The target is a gas vesicle protein, with this sequence: MRSTRVFDLASGLAAATGAEARISRLPDGGYRVEAELSGDPATHDHRAVLDLLGRADRYGHRYRARTHTVWAEFDPPQEPS

The starting minibinder has this sequence: SEAEKLIVLLSYLKGVIDELKEMYEEAKAKGEDEAEVYKKMAEQYERDFEKVSKKLEEVLEEEAQ

Backbone model:
């Protein structure tokens, strides 16, 4: 259940954009979710994207040529012992 | 920081709004009915931009104490 935040955000981004979201593991044990928003910006639910990004520990976006990528990162849920 | 997170959201919204306004101008020049859709969407996101801007102002005032 600790990865529920990651899966919820990835699922939400896919729904808001119609694109697949990628989940990858960070070197520190955290997670990164990325989605590429391509095509007409009018077809994306950007308010939903903002709401979802706000749930992450870190987030940002990248605008390159005709590609707009959003990303979100989550710190590892593990506690050191 | 909270301020840095809010600045990212404003940057995202500005990009979206700017692109929708460009699409509006292109569609308007061609006489296409969808121009009004782009305009309305840009206005909706401008309202979201204002809400986030107000939140950022509040956070910056708290950090400046």

All structures and binding outcomes here are computed predictions, and none has been measured in an experiment.

## Candidate 1: positions 9 and 12

The first candidate combines p.Leu9His and p.Tyr12Leu in the binder's first helix. It ranks lower than the starting design, which remains the running best.

Binder Leu9 originally rests against target Leu50 and Tyr59. Binder Tyr12 nestles among target His46, Val49, Leu50, His61, His68 and Val70, with a hydrogen bond to His46. With both replaced, the binder has no reliable predicted placement, and the pair cannot tell us how much each substitution costs.

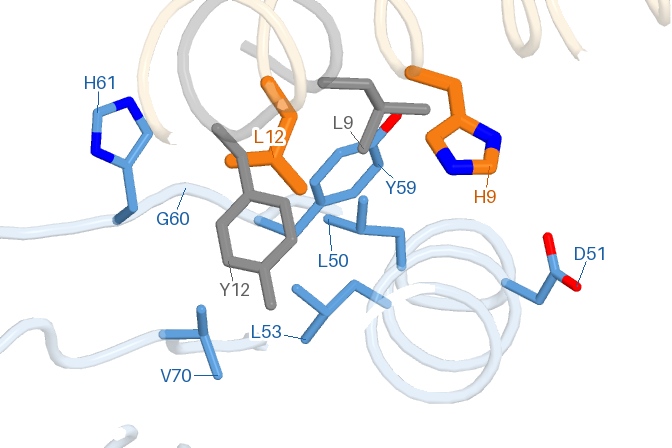
The p.Leu9His and p.Tyr12Leu substitutions near target Leu50, Tyr59 and His61, with old side chains in gray, new ones in orange and target residues in blue. Dashes in these pictures mark polar contacts in a single prediction; the description keeps to bonds found in a majority of the models.

## Candidate 2: positions 45 and 51

In the second helix, p.Tyr45Phe and p.Lys51Glu together rank lower than the running best.

Binder Tyr45 lies against target His46 and hydrogen-bonds to its backbone, while binder Lys51 makes no lasting contact. Phenylalanine keeps the ring but lacks the hydroxyl, so a lost hydrogen bond is a plausible cause. However, the new pose is uncertain, and the charge reversal could also contribute.

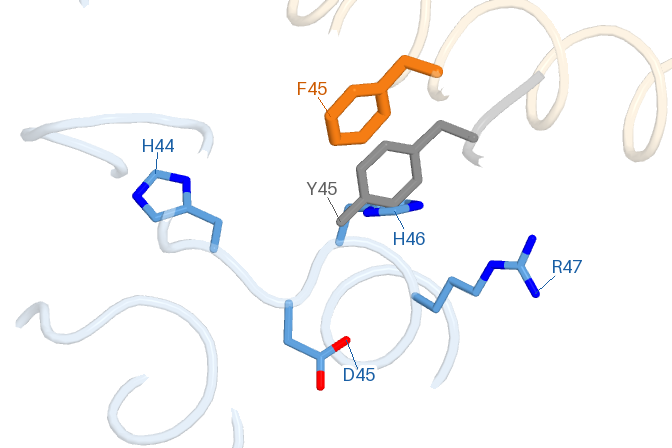
The p.Tyr45Phe substitution beside target His44, Asp45, His46 and Arg47.

## Candidate 3: position 41

With p.Met41Lys, also in the second helix, the design ranks higher and becomes the running best.

Methionine touches target Ala42, and so does lysine, so the contacts don't explain the gain. Lysine offers a similarly long side chain with a charged tip that is comfortable in water, which may suit this spot.

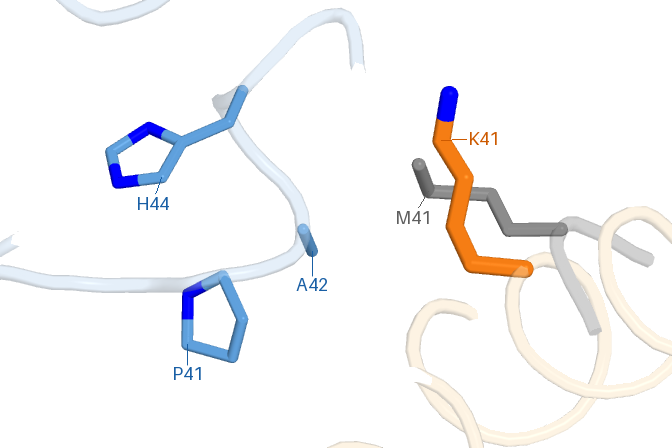
The p.Met41Lys substitution with target Pro41, Ala42 and His44.

## Candidate 4: position 16

Back in the first helix, p.Val16Leu ranks about level with the running best and is not kept.

Both side chains sit against target His46. Elsewhere, binder Gln44 picks up a contact with target Arg47, to no evident benefit. Position 16 seems to have room for a slightly larger hydrophobic residue without rewarding it.

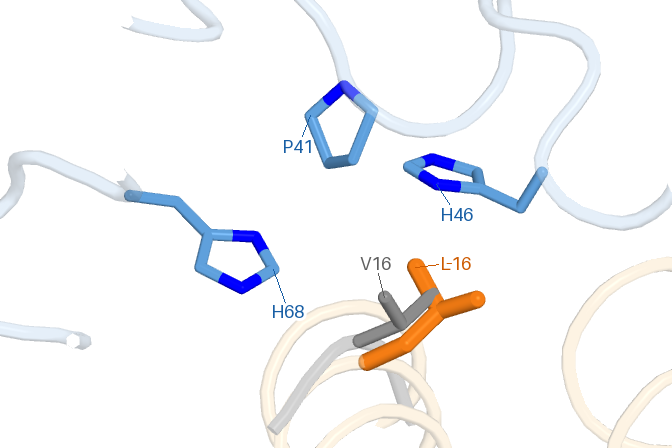
The p.Val16Leu substitution near target Pro41, His46 and His68.

## Candidate 5: position 5

Near the start of the first helix, p.Lys5Asp reverses a charge, and the candidate ranks far lower.

In the running best, binder Lys5 lies along target Tyr59 and shares a backbone hydrogen bond with it. The aspartate version finds no dependable position on the target. Its short, acidic side chain probably cannot reproduce the way lysine's long one packs against an aromatic ring.

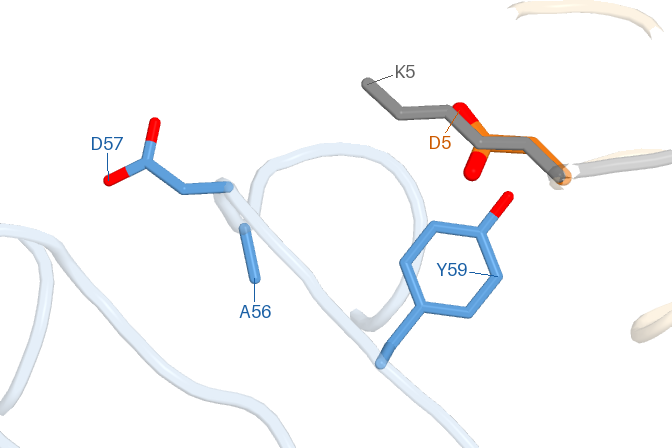
The p.Lys5Asp variant laid onto the earlier design's pose, with target Ala56, Asp57 and Tyr59.

## Candidate 6: position 8

One turn along the same helix, p.Val8Leu ranks lower than the running best.

Binder Val8 fits against target Tyr59 and Gly60. Because glycine has no side chain, a residue facing it can come very close to the backbone. Leucine may reach too far for that space, although the prediction is too uncertain to show a clash.

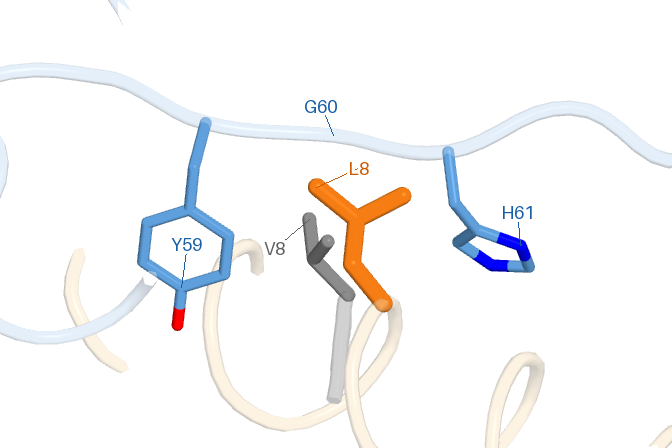
The p.Val8Leu substitution beside target Tyr59, Gly60 and His61.

## Candidate 7: position 26

Toward the far end of the first helix, p.Glu26Asn leaves the ranking essentially unchanged, and glutamate stays.

Binder Glu26 forms a salt bridge with target Arg66, whereas asparagine makes no consistent contact. The bridge apparently adds little, as is common when water can satisfy both charges about as well as they satisfy each other.

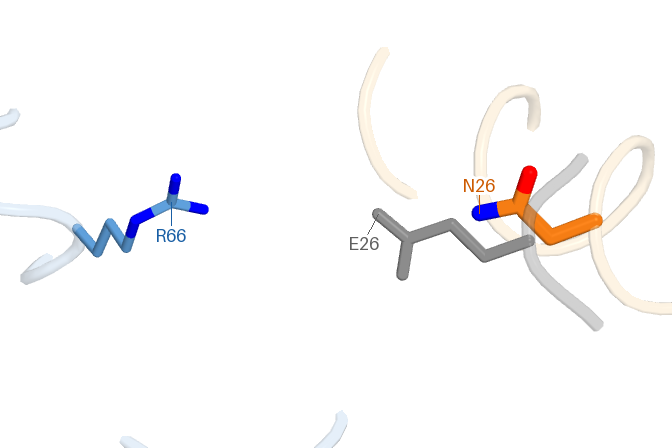
The p.Glu26Asn substitution and target Arg66.

## Candidate 8: position 12

This candidate carries p.Tyr12Leu on its own and ranks far lower than the running best.

Here binder Tyr12 contacts the target's hydrophobic Leu37, Val49, Leu50 and Val70, along with His46, His61 and His68. Tyrosine suits such a mixed pocket, offering a broad ring for packing and a hydroxyl for the hydrogen bond to target His46. With leucine, the model cannot place the binder convincingly, suggesting that hydrophobicity alone is not enough.

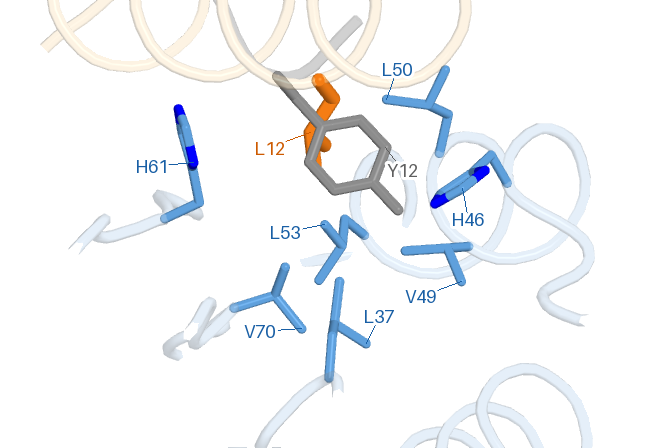
The p.Tyr12Leu substitution among target Leu37, His46, Val49, Leu50, His61 and Val70.

## Candidate 9: position 26

Swapping charge with p.Glu26Lys gives a design that ranks about the same, so the running best stands.

The salt bridge to target Arg66 gives way to a positive charge near another positive charge. Even this has no clear cost, which strengthens the inference that binder position 26 contributes little to predicted binding.

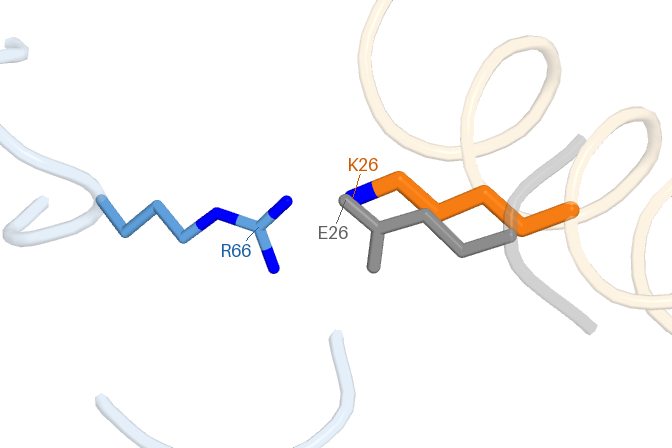
The p.Glu26Lys substitution next to target Arg66.

## Candidate 10: position 8

With p.Val8Met in the first helix, the design ranks lower.

Valine's fit against target Tyr59 and Gly60 is replaced by a poorly defined complex. Methionine is more flexible than leucine, but both are longer than valine and both lose ground. The simplest reading is that this site prefers a compact side chain.

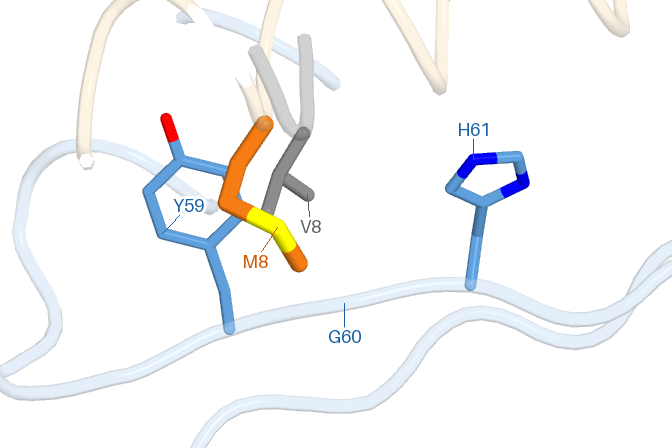
The p.Val8Met substitution with target Tyr59, Gly60 and His61.

## Candidate 11: position 12

Exchanging one aromatic ring for another, p.Tyr12His ranks lower than the running best.

Histidine can form hydrogen bonds, but it is smaller and more polar than tyrosine. It probably fills the space by target Val49, Leu50 and Val70 less well and may not reach His46. The variant's placement is too doubtful to confirm either idea.

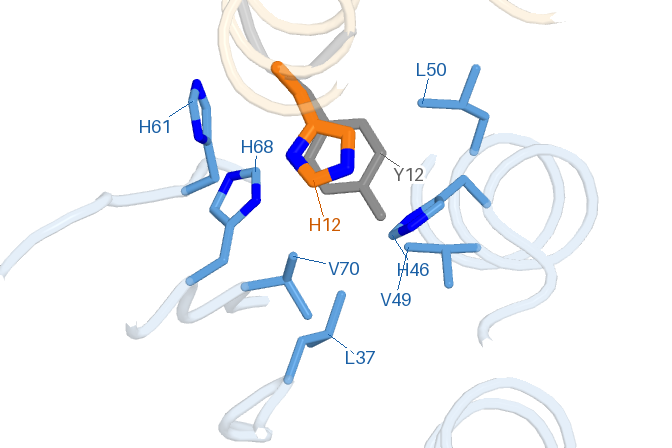
The p.Tyr12His variant laid onto the earlier design's pose, among target His46, Val49, Leu50, His61, His68 and Val70.

## Candidate 12: position 5

The p.Lys5Val candidate ranks far lower than the running best.

Lysine's contacts with target Tyr59 again give way to an unsettled pose. Valine is uncharged, so aspartate's negative charge cannot account for both results at this position. Each replacement removes lysine's reach and positive charge, and each is less favorable in a helix. Any of these could matter.

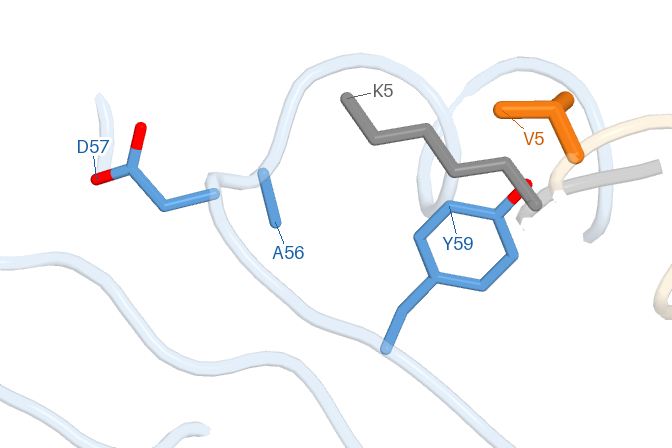
The p.Lys5Val substitution near target Ala56, Asp57 and Tyr59.

## Candidate 13: position 9

Shortening a first-helix side chain with p.Leu9Ala produces a design that ranks far higher. It becomes the running best, with Lys41 retained.

Leucine touches target Leu50 and Tyr59, while alanine keeps only the Leu50 contact. Meanwhile, binder Lys5 gains hydrogen bonds to the backbone of target Gly54 and Ala56. The smaller residue, which also favors helices, may let this end of the binder settle into a better position. A side chain can touch the target and still be bulkier than the site prefers.

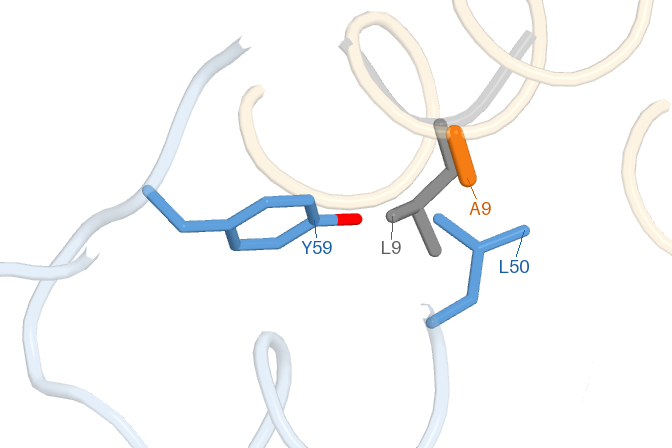
The p.Leu9Ala substitution beside target Leu50 and Tyr59.

## Candidate 14: positions 15 and 55

This candidate pairs p.Gly15Ser in the first helix with p.Lys55Arg in the second. It ranks higher, and both substitutions pass into the running best.

Glycine only grazes target Tyr63, whereas serine rests against it. Binder Glu19 also gains packing against Tyr63, and binder Glu22 forms a salt bridge with target Arg66, though a backbone hydrogen bond between binder Val16 and Tyr63 disappears. Neither residue at binder position 55 steadily touches the target. A better fit around Tyr63 is plausible, but neither substitution is tested alone, so the credit belongs to the pair.

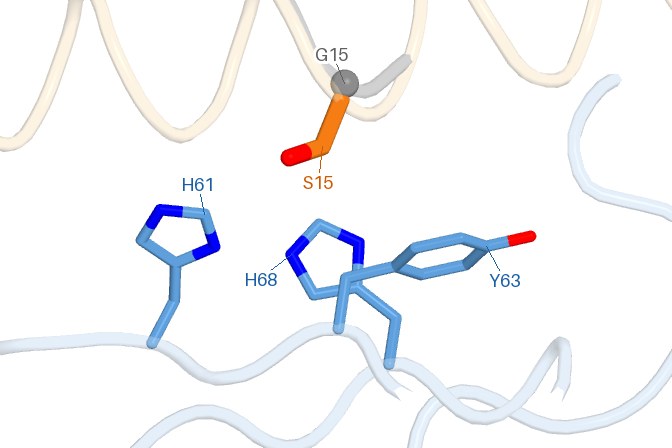
The p.Gly15Ser substitution with target His61, Tyr63 and His68.

## Candidate 15: positions 26 and 38

Combining p.Glu26Asp in the first helix with p.Tyr38Glu in the second gives a design that ranks lower.

Binder Tyr38 hydrogen-bonds to target Asp40 and leans on Asp40 and Ala42. Glutamate keeps the Ala42 contact but puts a negative charge beside Asp40. Binder position 26 also loses its salt bridge to target Arg66, and binder Glu19 stops packing against target Tyr63. Given the earlier tolerance at position 26, the change at 38 is the likelier cause, though it is not isolated.

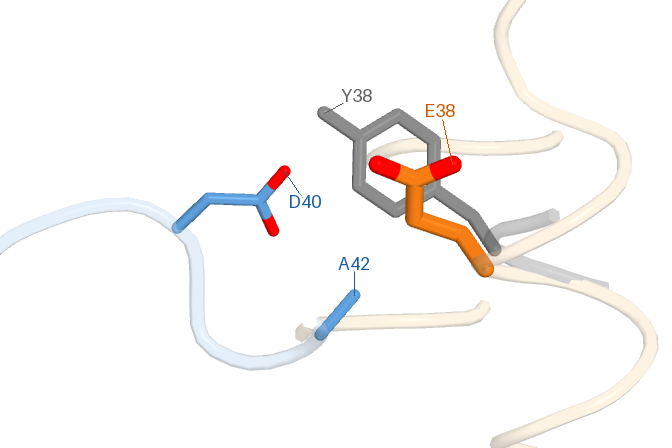
The p.Tyr38Glu substitution near target Asp40 and Ala42.

## Candidate 16: positions 19 and 45

With p.Glu19Ser in the first helix and p.Tyr45Phe in the second, the candidate ranks lower, and neither is kept.

Serine still touches target Tyr63 but loses glutamate's hydrogen bond to it, along with the contact to target Pro41. Phenylalanine stays against target His46 but gives up tyrosine's hydrogen bonds to the backbone of His44 and His46. Either loss could explain the result.

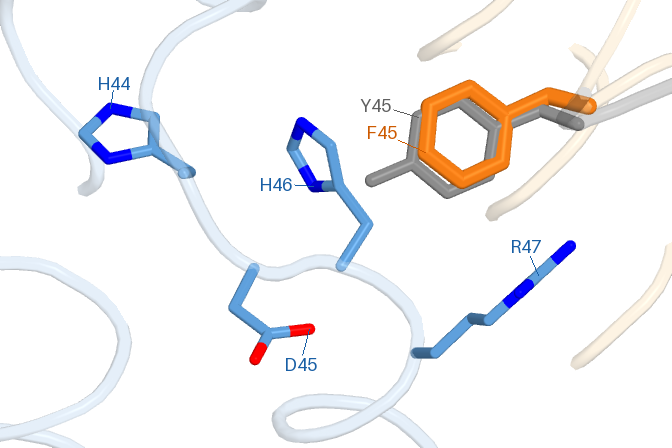
The p.Tyr45Phe substitution alongside target His44, Asp45, His46 and Arg47.

## The final design

The overall best is candidate 14, which carries p.Leu9Ala, p.Gly15Ser, p.Met41Lys and p.Lys55Arg. It ranks far higher than the starting design, and its interface is confidently predicted.

Its sequence is: SEAEKLIVALSYLKSVIDELKEMYEEAKAKGEDEAEVYKKKAEQYERDFEKVSKRLEEVLEEEAQ

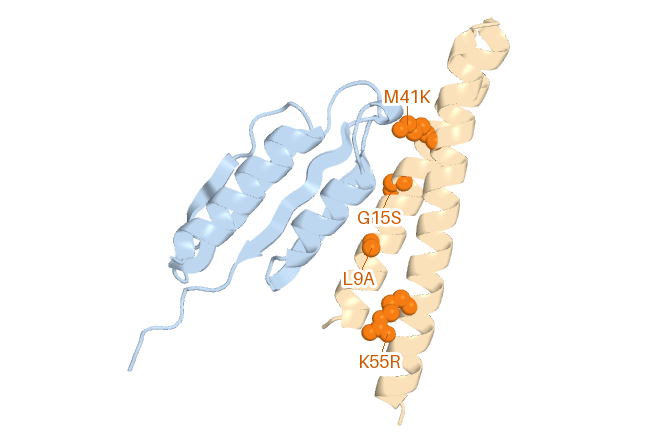
The whole final complex, with the target in pale blue, the binder in pale orange and the side chains from p.Leu9Ala, p.Gly15Ser, p.Met41Lys and p.Lys55Arg as orange spheres.

## What this target wants from a binder

The predictions favor an interface anchored by the binder's first helix. Tyr12 supplies a large ring and a hydroxyl for the target's pocket of histidines and hydrophobic residues. Lys5 supplies a long, positive side chain that lies along target Tyr59 and reaches nearby backbone. Between them, compact residues do best: valine at 8 and alanine at 9.

With less certainty, because the evidence comes from paired substitutions, the predictions favor binder Ser15 and Glu19 against target Tyr63, binder Tyr38 hydrogen-bonding to target Asp40, and binder Tyr45 bonding to the backbone of target His44 and His46. Lysine is preferred to methionine at binder position 41 for no clear structural reason, while positions 16 and 26 tolerate the single substitutions tried.

For predicted binding, avoid smaller replacements at binder positions 5 and 12, longer side chains at 8 and bulk at 9. Be wary, too, of placing a negative charge beside target Asp40 or removing the hydroxyl from binder Tyr45.